Designing a minibinder for a Kre9/Knh1-like protein from Moniliophthora roreri

Target sequence: MVALRSLAPLAFASYAAAFISISGPNNPVAGAQTDIAWASSPTDPATFRLFLMDFDRLPFSLKQDFGEIRTADGRVTITFNANLPTDLNYVFRAVNASWVDQVFSTSGDFRLRPVGTIL

Starting binder sequence: QFSKKMREQLGRMAAIDVFQEYWGGGDRELAIKLAIEALREYGFSDDEIKEILIQAENRYIELFLNQ

Modelled complex:
């Protein structure tokens, strides 16, 4: 891996008009289920694809793909892979399911608690 | 294992992230150089990188420059 210079996280909310305002998880634990919620409007895309991205250094890399989600549901339960590192910052990205390089929104960043953490 | 289409789209996303930092910071030439290096690290061939960069540059211009 070529180590690019570490940068402060960029405010990628400077994409064009933000869609589907996705929230960070509450008390996220590697290997555990988490509920994720978002705000949306009727004019937002009907579906999006949900990614977990590392957010430590450019370029950010995909760490887990949760697949295509119906915007109208407003929430979803996901399970974090147990093997996700706990020393990285992560974000969720809601992306166009057909063109994943179009990012609709990025959540606030978070770290995962270690596997087996009891809350 | 992602499909070829998904791999290329993820490559474009990575390049656009680099463009936002460095081209958005005023240095397109550096942004392209760093995007090439990142795509090589991801395992893309030189032919794949050429195509991905053309598409990523056009997309970046559309999203951020032709407002």
């Amino acid at each position: 891996m070529v180590a690019l210079r570490s940068l402060a996280p960029l405010a990628f909310a400077s994409y064009a008009a933000a869609f589907i305002s996705i929230s960070g998880p509450n008390n996220p634990v590697a290997g555990a289920q988490t509920d994720i919620a978002w705000a949306s409007s009727p004019t937002d895309p009907a579906t999006f694809r949900l990614f977990l991205m590392d957010f430590d250094r450019l370029p950010f890399s995909l760490k887990q793909d949760f697949g295509e989600i119906r915007t109208a549901d407003g929430r979803v339960t996901i399970t974090f892979n147990a093997n996700l590192p706990t020393d990285l910052n992560y974000v969720f990205r809601a992306v166009n399911a057909s063109w994943v390089d179009q990012v609709f929104s990025t959540s606030g960043d978070f770290r995962l608690r270690p596997v087996g953490t009891i809350l | 294992q992602f499909s070829k289409k998904m791999r290329e789209q993820l490559g474009r996303m990575a390049a656009i992230d680099v463009f936002q930092e460095y081209w958005g910071g005023g240095d397109r030439e550096l942004a392209i150089k760093l995007a090439i290096e990142a795509l090589r690290e991801y395992g893309f061939s030189d032919d794949e990188i050429k195509e991905i960069l053309i598409q990523a540059e056009n997309r970046y211009i559309e999203l951020f420059l032709n407002q």

The target is a yeast cell wall synthesis Kre9/Knh1-like N-terminal domain-containing protein from the fungus Moniliophthora roreri, and the binder is a three-helix protein of 67 residues. Nothing here has been measured at the bench: all structures and effects on binding are a model's predictions.

The site combines strand residues, including Phe51, Met53 and Arg93, with neighbouring loops. One target loop includes Leu58, Pro59, Phe60, Ser61 and Leu62, and another includes Ser98, Trp99, Val100 and Asp101. Phe12 and Tyr15 join in from near the target's N-terminus. The result is a largely hydrophobic surface dotted with charges.

In the starting design, helix 1 supplies most of the interface. The binder's Met6, Leu10, Met13 and Ala14 meet the hydrophobic surface, while its Arg12 and Asp17 form salt bridges with target Asp101 and Arg93, respectively. Helix 2 lies beside target Pro59, and helix 3 reaches target Tyr15 and Asp101. Each trial is made from and compared with the current lead, the best design so far, which at first is the starting design.

Q: What does A38I do in helix 2?

A: Predicted binding stays about the same. The binder's Ala38 rests against target Pro59, and the larger isoleucine does likewise without finding a new partner. Elsewhere, binder Tyr42 loses its hydrogen bond to the backbone of target Phe60, and binder Arg59 loses its salt bridge with target Asp101. The change is not kept.

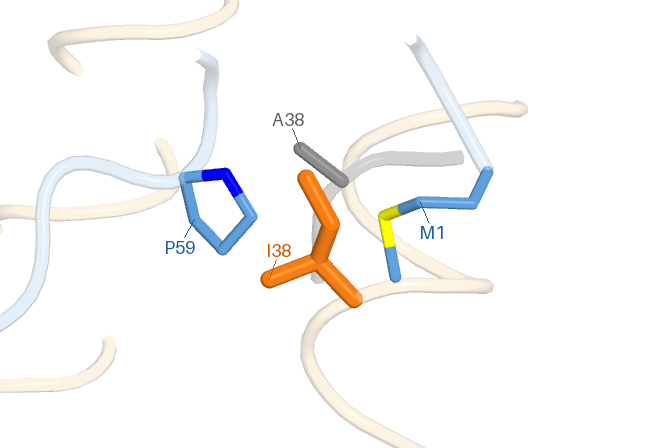
A38I beside target Met1 and Pro59, with the old side chain in gray, the new one in orange and target residues in blue. Here and below, any dashes link polar atoms that lie close in one sampled model; only those that persist from model to model count as bonds in the text.

Q: How does M13F/E41F fare?

A: This variant is expected to be a much weaker binder, and it cannot be placed reliably on the target. Binder Met13 normally nestles among target Phe51, Met53, Arg93, Val100 and Asp101, whereas Glu41 in helix 2 has no lasting contact. A rigid ring may fit poorly where flexible methionine sits, though the two changes are not tested apart. Both are dropped.

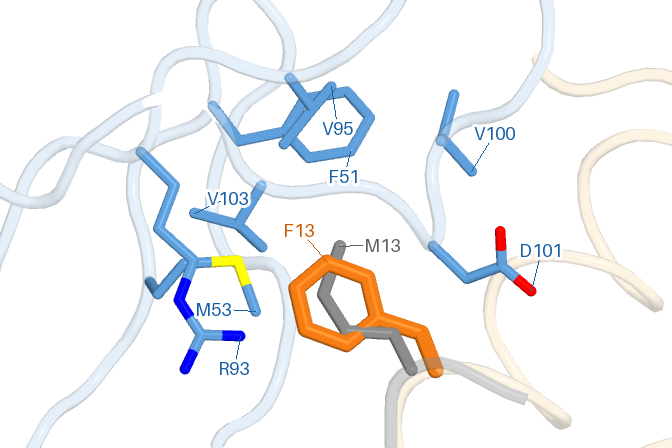
M13F among target Phe51, Met53, Arg93, Val100 and Asp101.

Q: What about I16V in helix 1?

A: It is expected to bind about as well as the current lead, so isoleucine stays. Binder Ile16 only grazes target Asp101, and the shorter valine has no consistent partner. The binder's Met6, Val18 and Leu63 gain contacts with target Phe51, Pro59 and Tyr15, respectively, while its Gln9 loses a hydrogen bond to the backbone of target Ser98. Position 16 looks peripheral.

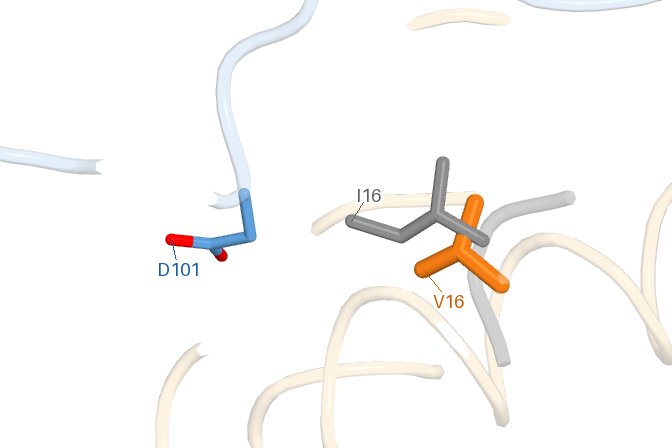
I16V next to target Asp101.

Q: What happens with M13W/L63I?

A: The prediction is a far weaker binder, and the pair is set aside. No dependable bound arrangement emerges. Leu63 in helix 3 has no steady contact in the current lead, so suspicion falls on the bulky tryptophan, which replaces a methionine enclosed by target Phe51, Met53 and their neighbours. Crowding would fit both aromatic changes at binder position 13, but neither is isolated.

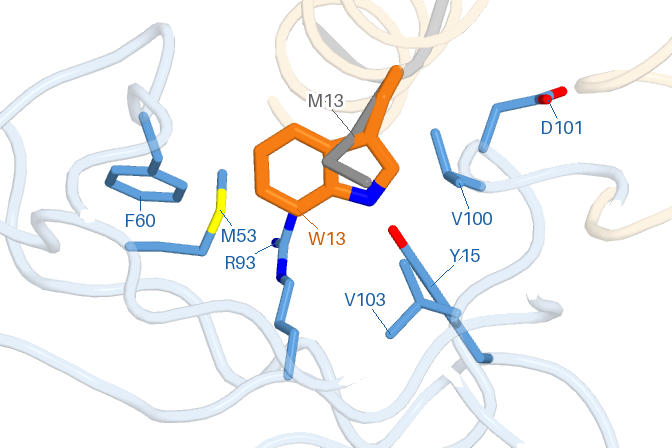
M13W, laid onto the earlier design's pose, with target Met53, Phe60, Arg93 and Val100.

Q: Does E21Q in helix 1 make a difference?

A: Hardly any is predicted. Binder Glu21 lies against target Leu7 and Leu58, and glutamine preserves both contacts. The two side chains have nearly the same length and shape, which suggests that this spot has little use for the negative charge. The current lead stands.

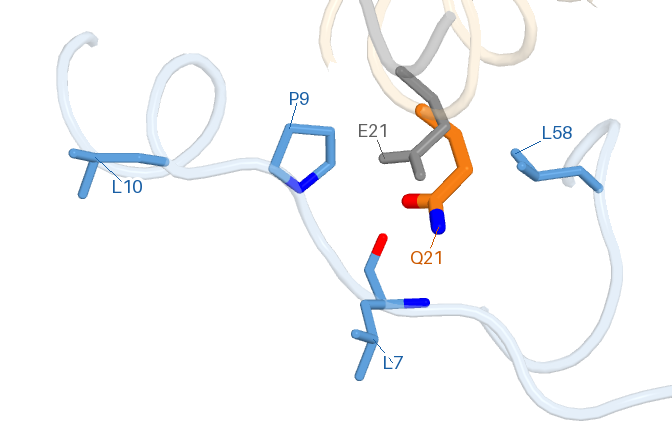
E21Q near target Leu7, Pro9, Leu10 and Leu58.

Q: How does Q9Y/A38D compare with the current lead?

A: It is expected to be a much weaker binder and is discarded. Binder Gln9 hydrogen bonds to the backbone of target Ser98 and Val100. Tyrosine still touches target Trp99 and Val100 but gives up those bonds, while binder Asp38 puts a charge against the nonpolar ring of target Pro59. The binder shifts, bringing its Phe64 onto target Phe12. Either change could account for the loss.

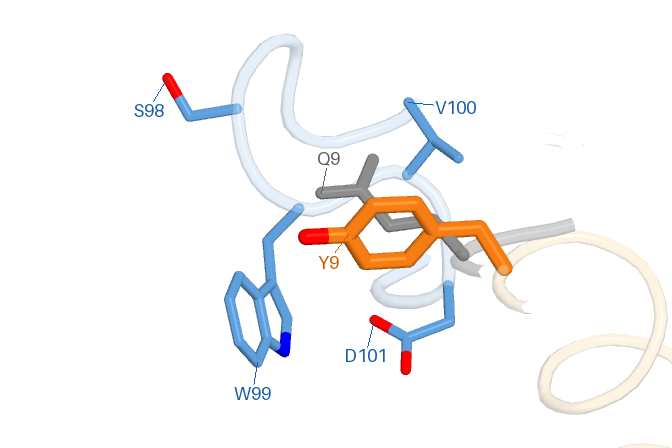
Q9Y alongside target Ser98, Trp99, Val100 and Asp101.

Q: What is the effect of R12I/E21D?

A: Predicted binding falls sharply, and the binder's position becomes uncertain. Isoleucine cannot reproduce the salt bridge from binder Arg12 to target Asp101. Aspartate is shorter than either glutamate or the tolerated glutamine at binder position 21, so it may fall short of target Leu7 and Leu58. The blame cannot be divided, and neither change is kept.

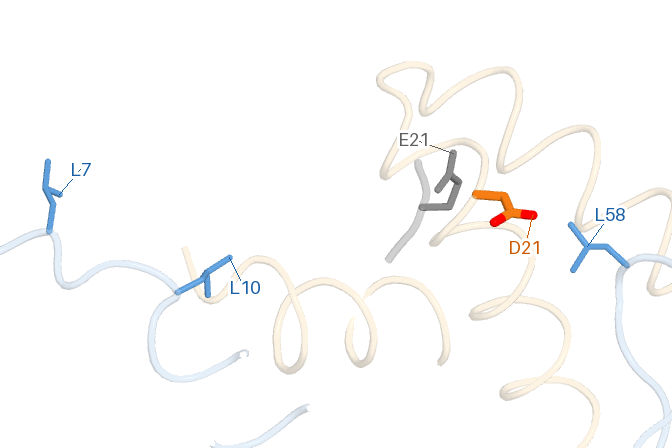
E21D with target Leu7, Leu10 and Leu58.

Q: What does D17Q do in helix 1?

A: This single change is expected to give a far weaker binder, with no well-defined complex. Binder Asp17 sits against target Phe60 and forms a salt bridge with target Arg93. Glutamine is neutral and longer, so the likely cost is a well-placed charge pair, which can be especially valuable in hydrophobic surroundings. Asp17 stays.

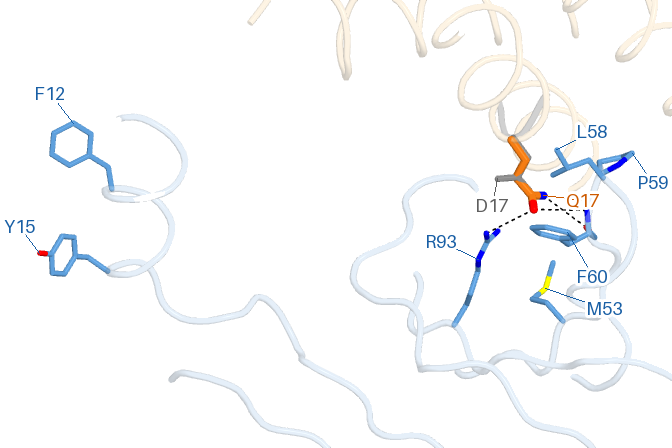
D17Q surrounded by target Phe12, Tyr15, Phe60 and Arg93.

Q: Where does Q9I/D17A land?

A: Far below the current lead in predicted binding, so it goes no further. The model cannot settle on a placement. Isoleucine has no side-chain amide to bond with the backbone of target Ser98 and Val100, and alanine has no charge for target Arg93. The D17Q result suggests that losing the aspartate could be enough, leaving the cost of Q9I unknown.

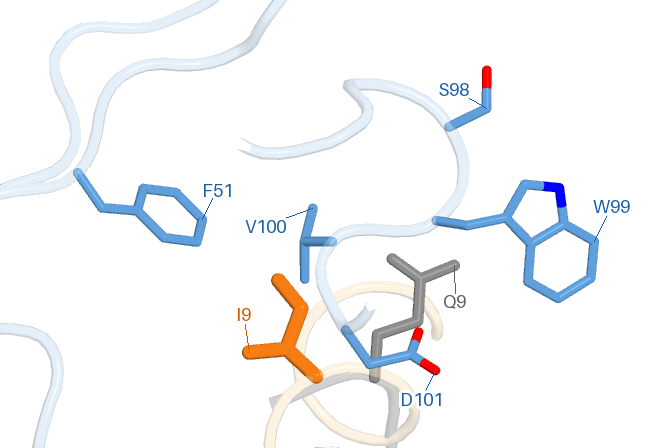
Q9I, superimposed on the earlier design's pose, near target Ser98, Trp99 and Val100.

Q: What about F2L, in the binder's N-terminal loop?

A: The variant is expected to be a comparable binder. The binder's Phe2 leans on target Leu62, whereas leucine makes no persistent contact. Losing that touch costs little, perhaps because binder Leu10 also covers target Leu62. The current lead keeps its phenylalanine.

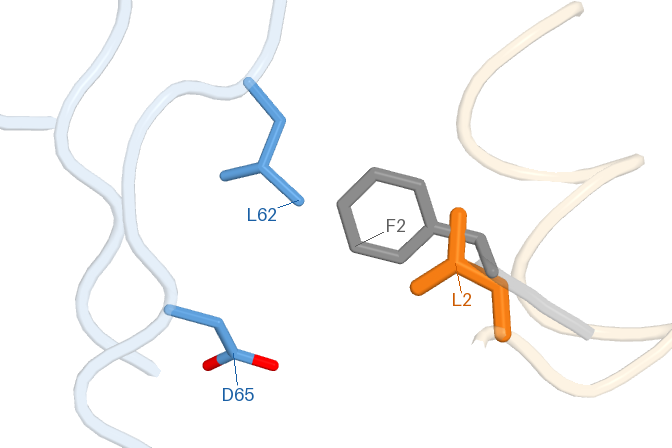
F2L beside target Leu62 and Asp65.

Q: How does D17N/A38S turn out?

A: A much weaker binder is expected, with no trustworthy binding geometry, and both changes are dropped. Asparagine has nearly the shape of binder Asp17 but lacks its charge, which again points to the salt bridge with target Arg93. The comparison is imperfect, because serine also adds a polar group where binder Ala38 meets target Pro59.

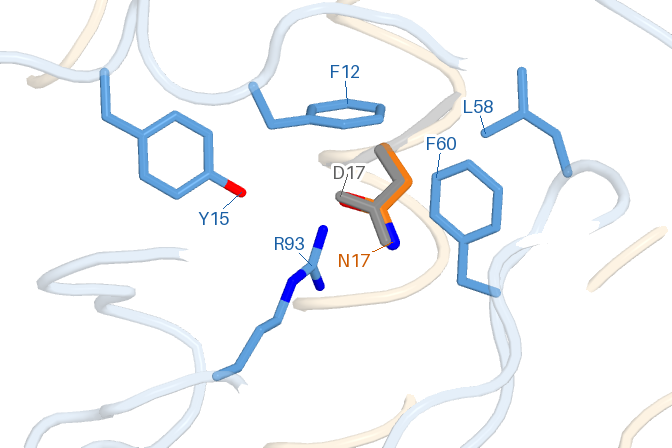
D17N, overlaid on the earlier design's pose, with target Leu58, Phe60 and Arg93.

Q: What follows from L10W/E37V?

A: The pair is expected to make a far weaker binder and is not retained. Binder Leu10 fits among target Phe51, Leu62 and Val100, while Glu37 in helix 2 has no regular partner on the target. Tryptophan is plausibly too large for the leucine's space. With no reliable structure for the variant, however, an effect of valine on helix 2 remains possible.

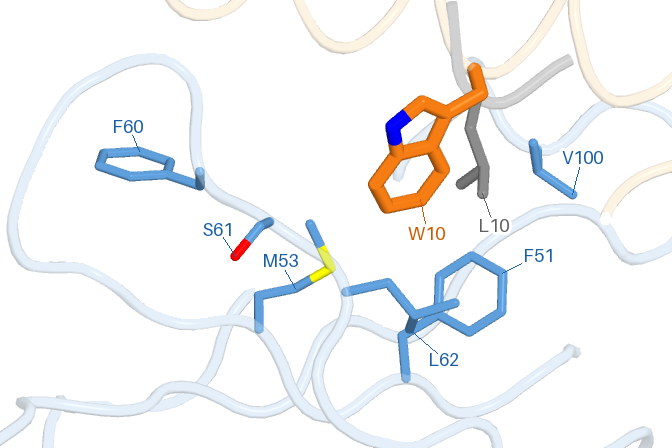
L10W among target Phe51, Met53, Leu62 and Val100.

Q: And M6F/E21Q, both in helix 1?

A: Expected binding is essentially unchanged. Binder Met6 touches target Val100, and phenylalanine extends that reach to target Arg49, Phe51 and Leu62. Binder Gln21 again keeps the contacts with target Leu7 and Leu58. Position 6 appears to have room for a ring, but the contacts do not explain why the wider footprint brings no benefit. Neither change is adopted.

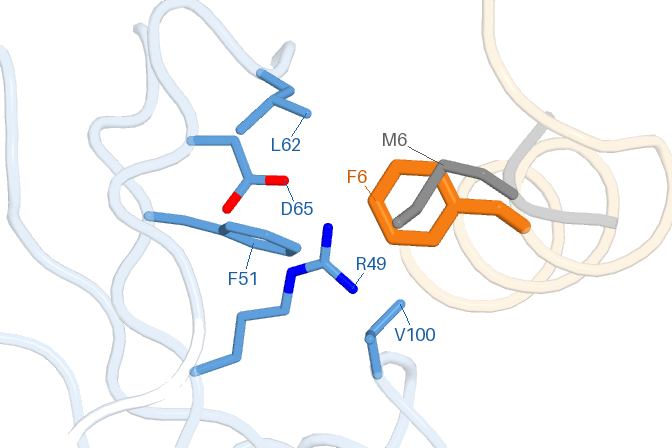
M6F with target Arg49, Phe51, Leu62 and Val100.

Q: What does V18I do in helix 1?

A: It is expected to be a stronger binder. The binder's Val18 only brushes target Leu58, whereas isoleucine, one carbon larger, settles against both Leu58 and Pro59. It probably fills a small hydrophobic gap beside that loop. Elsewhere, binder Leu63 gains contact with target Tyr15, and binder Tyr42 loses its hydrogen bond to the backbone of target Phe60. The V18I design becomes the current lead.

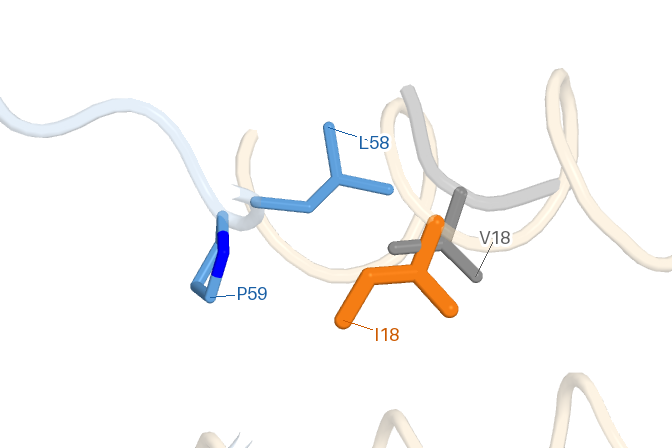
V18I beside target Leu58 and Pro59.

Q: How does Q20N/A38L fare?

A: The model predicts a much weaker binder, so both changes are left behind. In the current lead, binder Gln20 lies against target Phe12, but the shorter asparagine merely skims target Arg5. Binder Leu38 keeps alanine's contact with target Pro59, and binder Glu21 loses target Leu7. Since isoleucine is tolerated at position 38 in the starting design, Q20N is a reasonable suspect, although leucine's different shape could also matter.

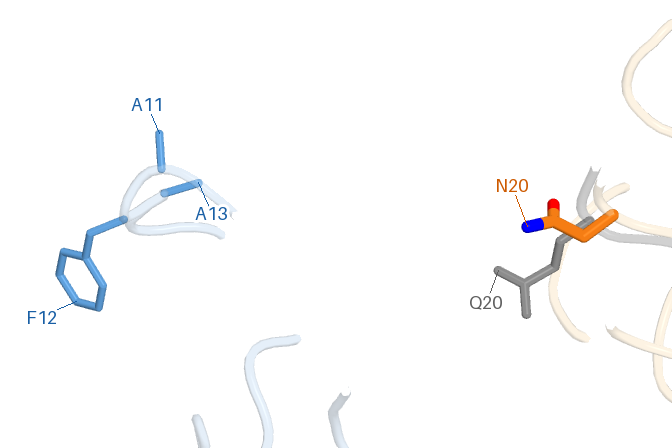
Q20N near target Ala11, Phe12 and Ala13.

Q: Does R59K in helix 3 alter the picture?

A: The variant is expected to be neither a stronger nor a weaker binder. In the current lead, binder Arg59 makes only glancing contact with target Trp99, Asp101 and Gln102. Lysine forms a salt bridge with that aspartate to no evident advantage, suggesting that a charge pair from this position is worth little. The change is not carried forward.

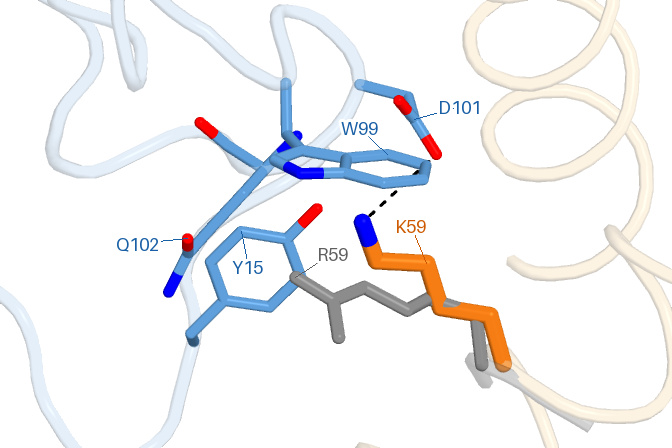
R59K with target Tyr15, Trp99, Asp101 and Gln102.

Q: What happens with D17E/A38H?

A: This design is expected to be a weaker binder, and the current lead stands. Binder Glu17 keeps the salt bridge with target Arg93 but loses the aspartate's contacts with target Phe12 and Phe60. Binder His38 meets target Leu4 instead of Pro59. The whole binder shifts, picking up contacts with target Arg57, Asp101 and Val103, while its Leu10 leaves target Phe51 and its Ile18 leaves target Pro59. Retaining the charge may explain why the loss is milder than in the other trials at position 17, but either change could cause the shift.

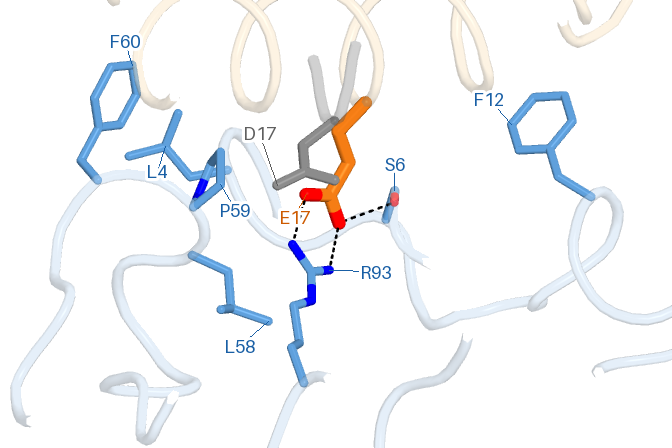
D17E among target Phe12, Pro59, Phe60 and Arg93.

Q: What is the effect of Y42R/R59E?

A: A stronger binder is expected, and both changes enter the current lead. In helix 2, Arg42 keeps tyrosine's contact with target Pro59 and adds hydrogen bonds to target Ser61 and the backbone of Pro59 and Phe60. A long side chain rich in hydrogen bond donors suits a loop with exposed oxygens. In helix 3, Glu59 replaces arginine's faint contacts with a hydrogen bond to target Tyr15, though it sits near the like charge of target Asp101. Binder Glu21 also loses target Leu7. Neither change is tested alone, so the gain belongs to the pair.

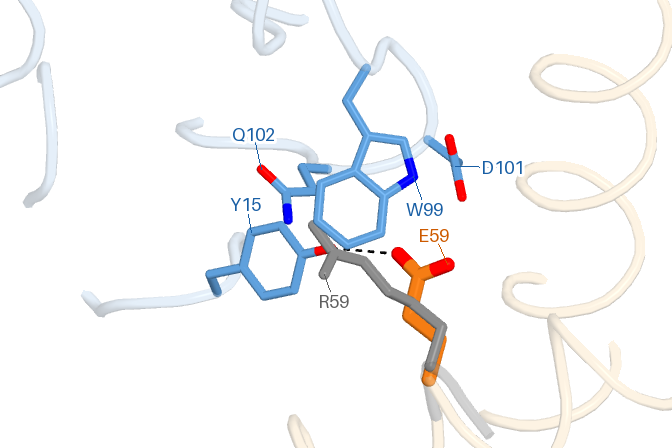
R59E with target Tyr15, Trp99, Asp101 and Gln102.

The best design overall is V18I/Y42R/R59E. It is expected to be a much stronger binder than the starting design, and its interface is modelled with confidence.

Final binder sequence: QFSKKMREQLGRMAAIDIFQEYWGGGDRELAIKLAIEALRERGFSDDEIKEILIQAENEYIELFLNQ

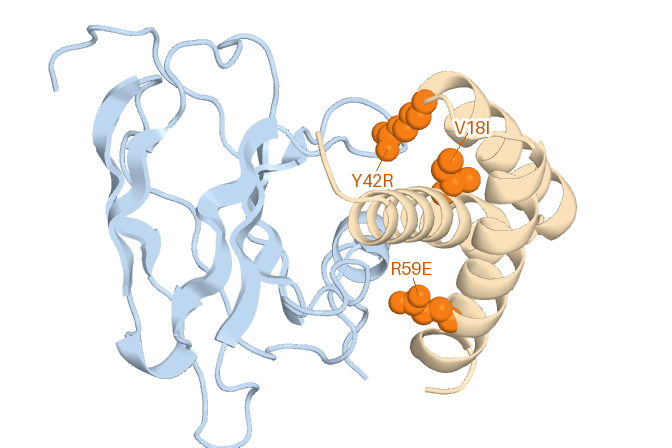
The whole final complex, with the target in pale blue, the binder in pale orange and the side chains changed by V18I/Y42R/R59E as orange spheres.

For this target, the predictions favor a helix with closely fitted aliphatic side chains. Binder Leu10 and Met13 cover the patch around target Phe51, while Ala14 and Ile18 meet target Pro59, with isoleucine preferred over valine at 18. Among the polar positions, the best-supported need is an aspartate at binder position 17, facing target Arg93. The favored design also keeps Gln9 for the backbone of target Ser98 and Val100, Arg12 for target Asp101 and Gln20 for target Phe12, though the evidence for these comes from paired changes.

On the other helices, the predictions favor binder Arg42, bonded to the target's Pro59 to Ser61 loop, together with binder Glu59 beside target Tyr15. Alanine is sufficient at binder position 38, where isoleucine adds nothing and the other replacements appear only in losing pairs. The changes tried at binder positions 2, 6 and 16 make little difference, as does E21Q. Above all, the predictions advise against removing the charge of binder Asp17 and, more tentatively, against putting large aromatic rings in place of its Leu10 or Met13.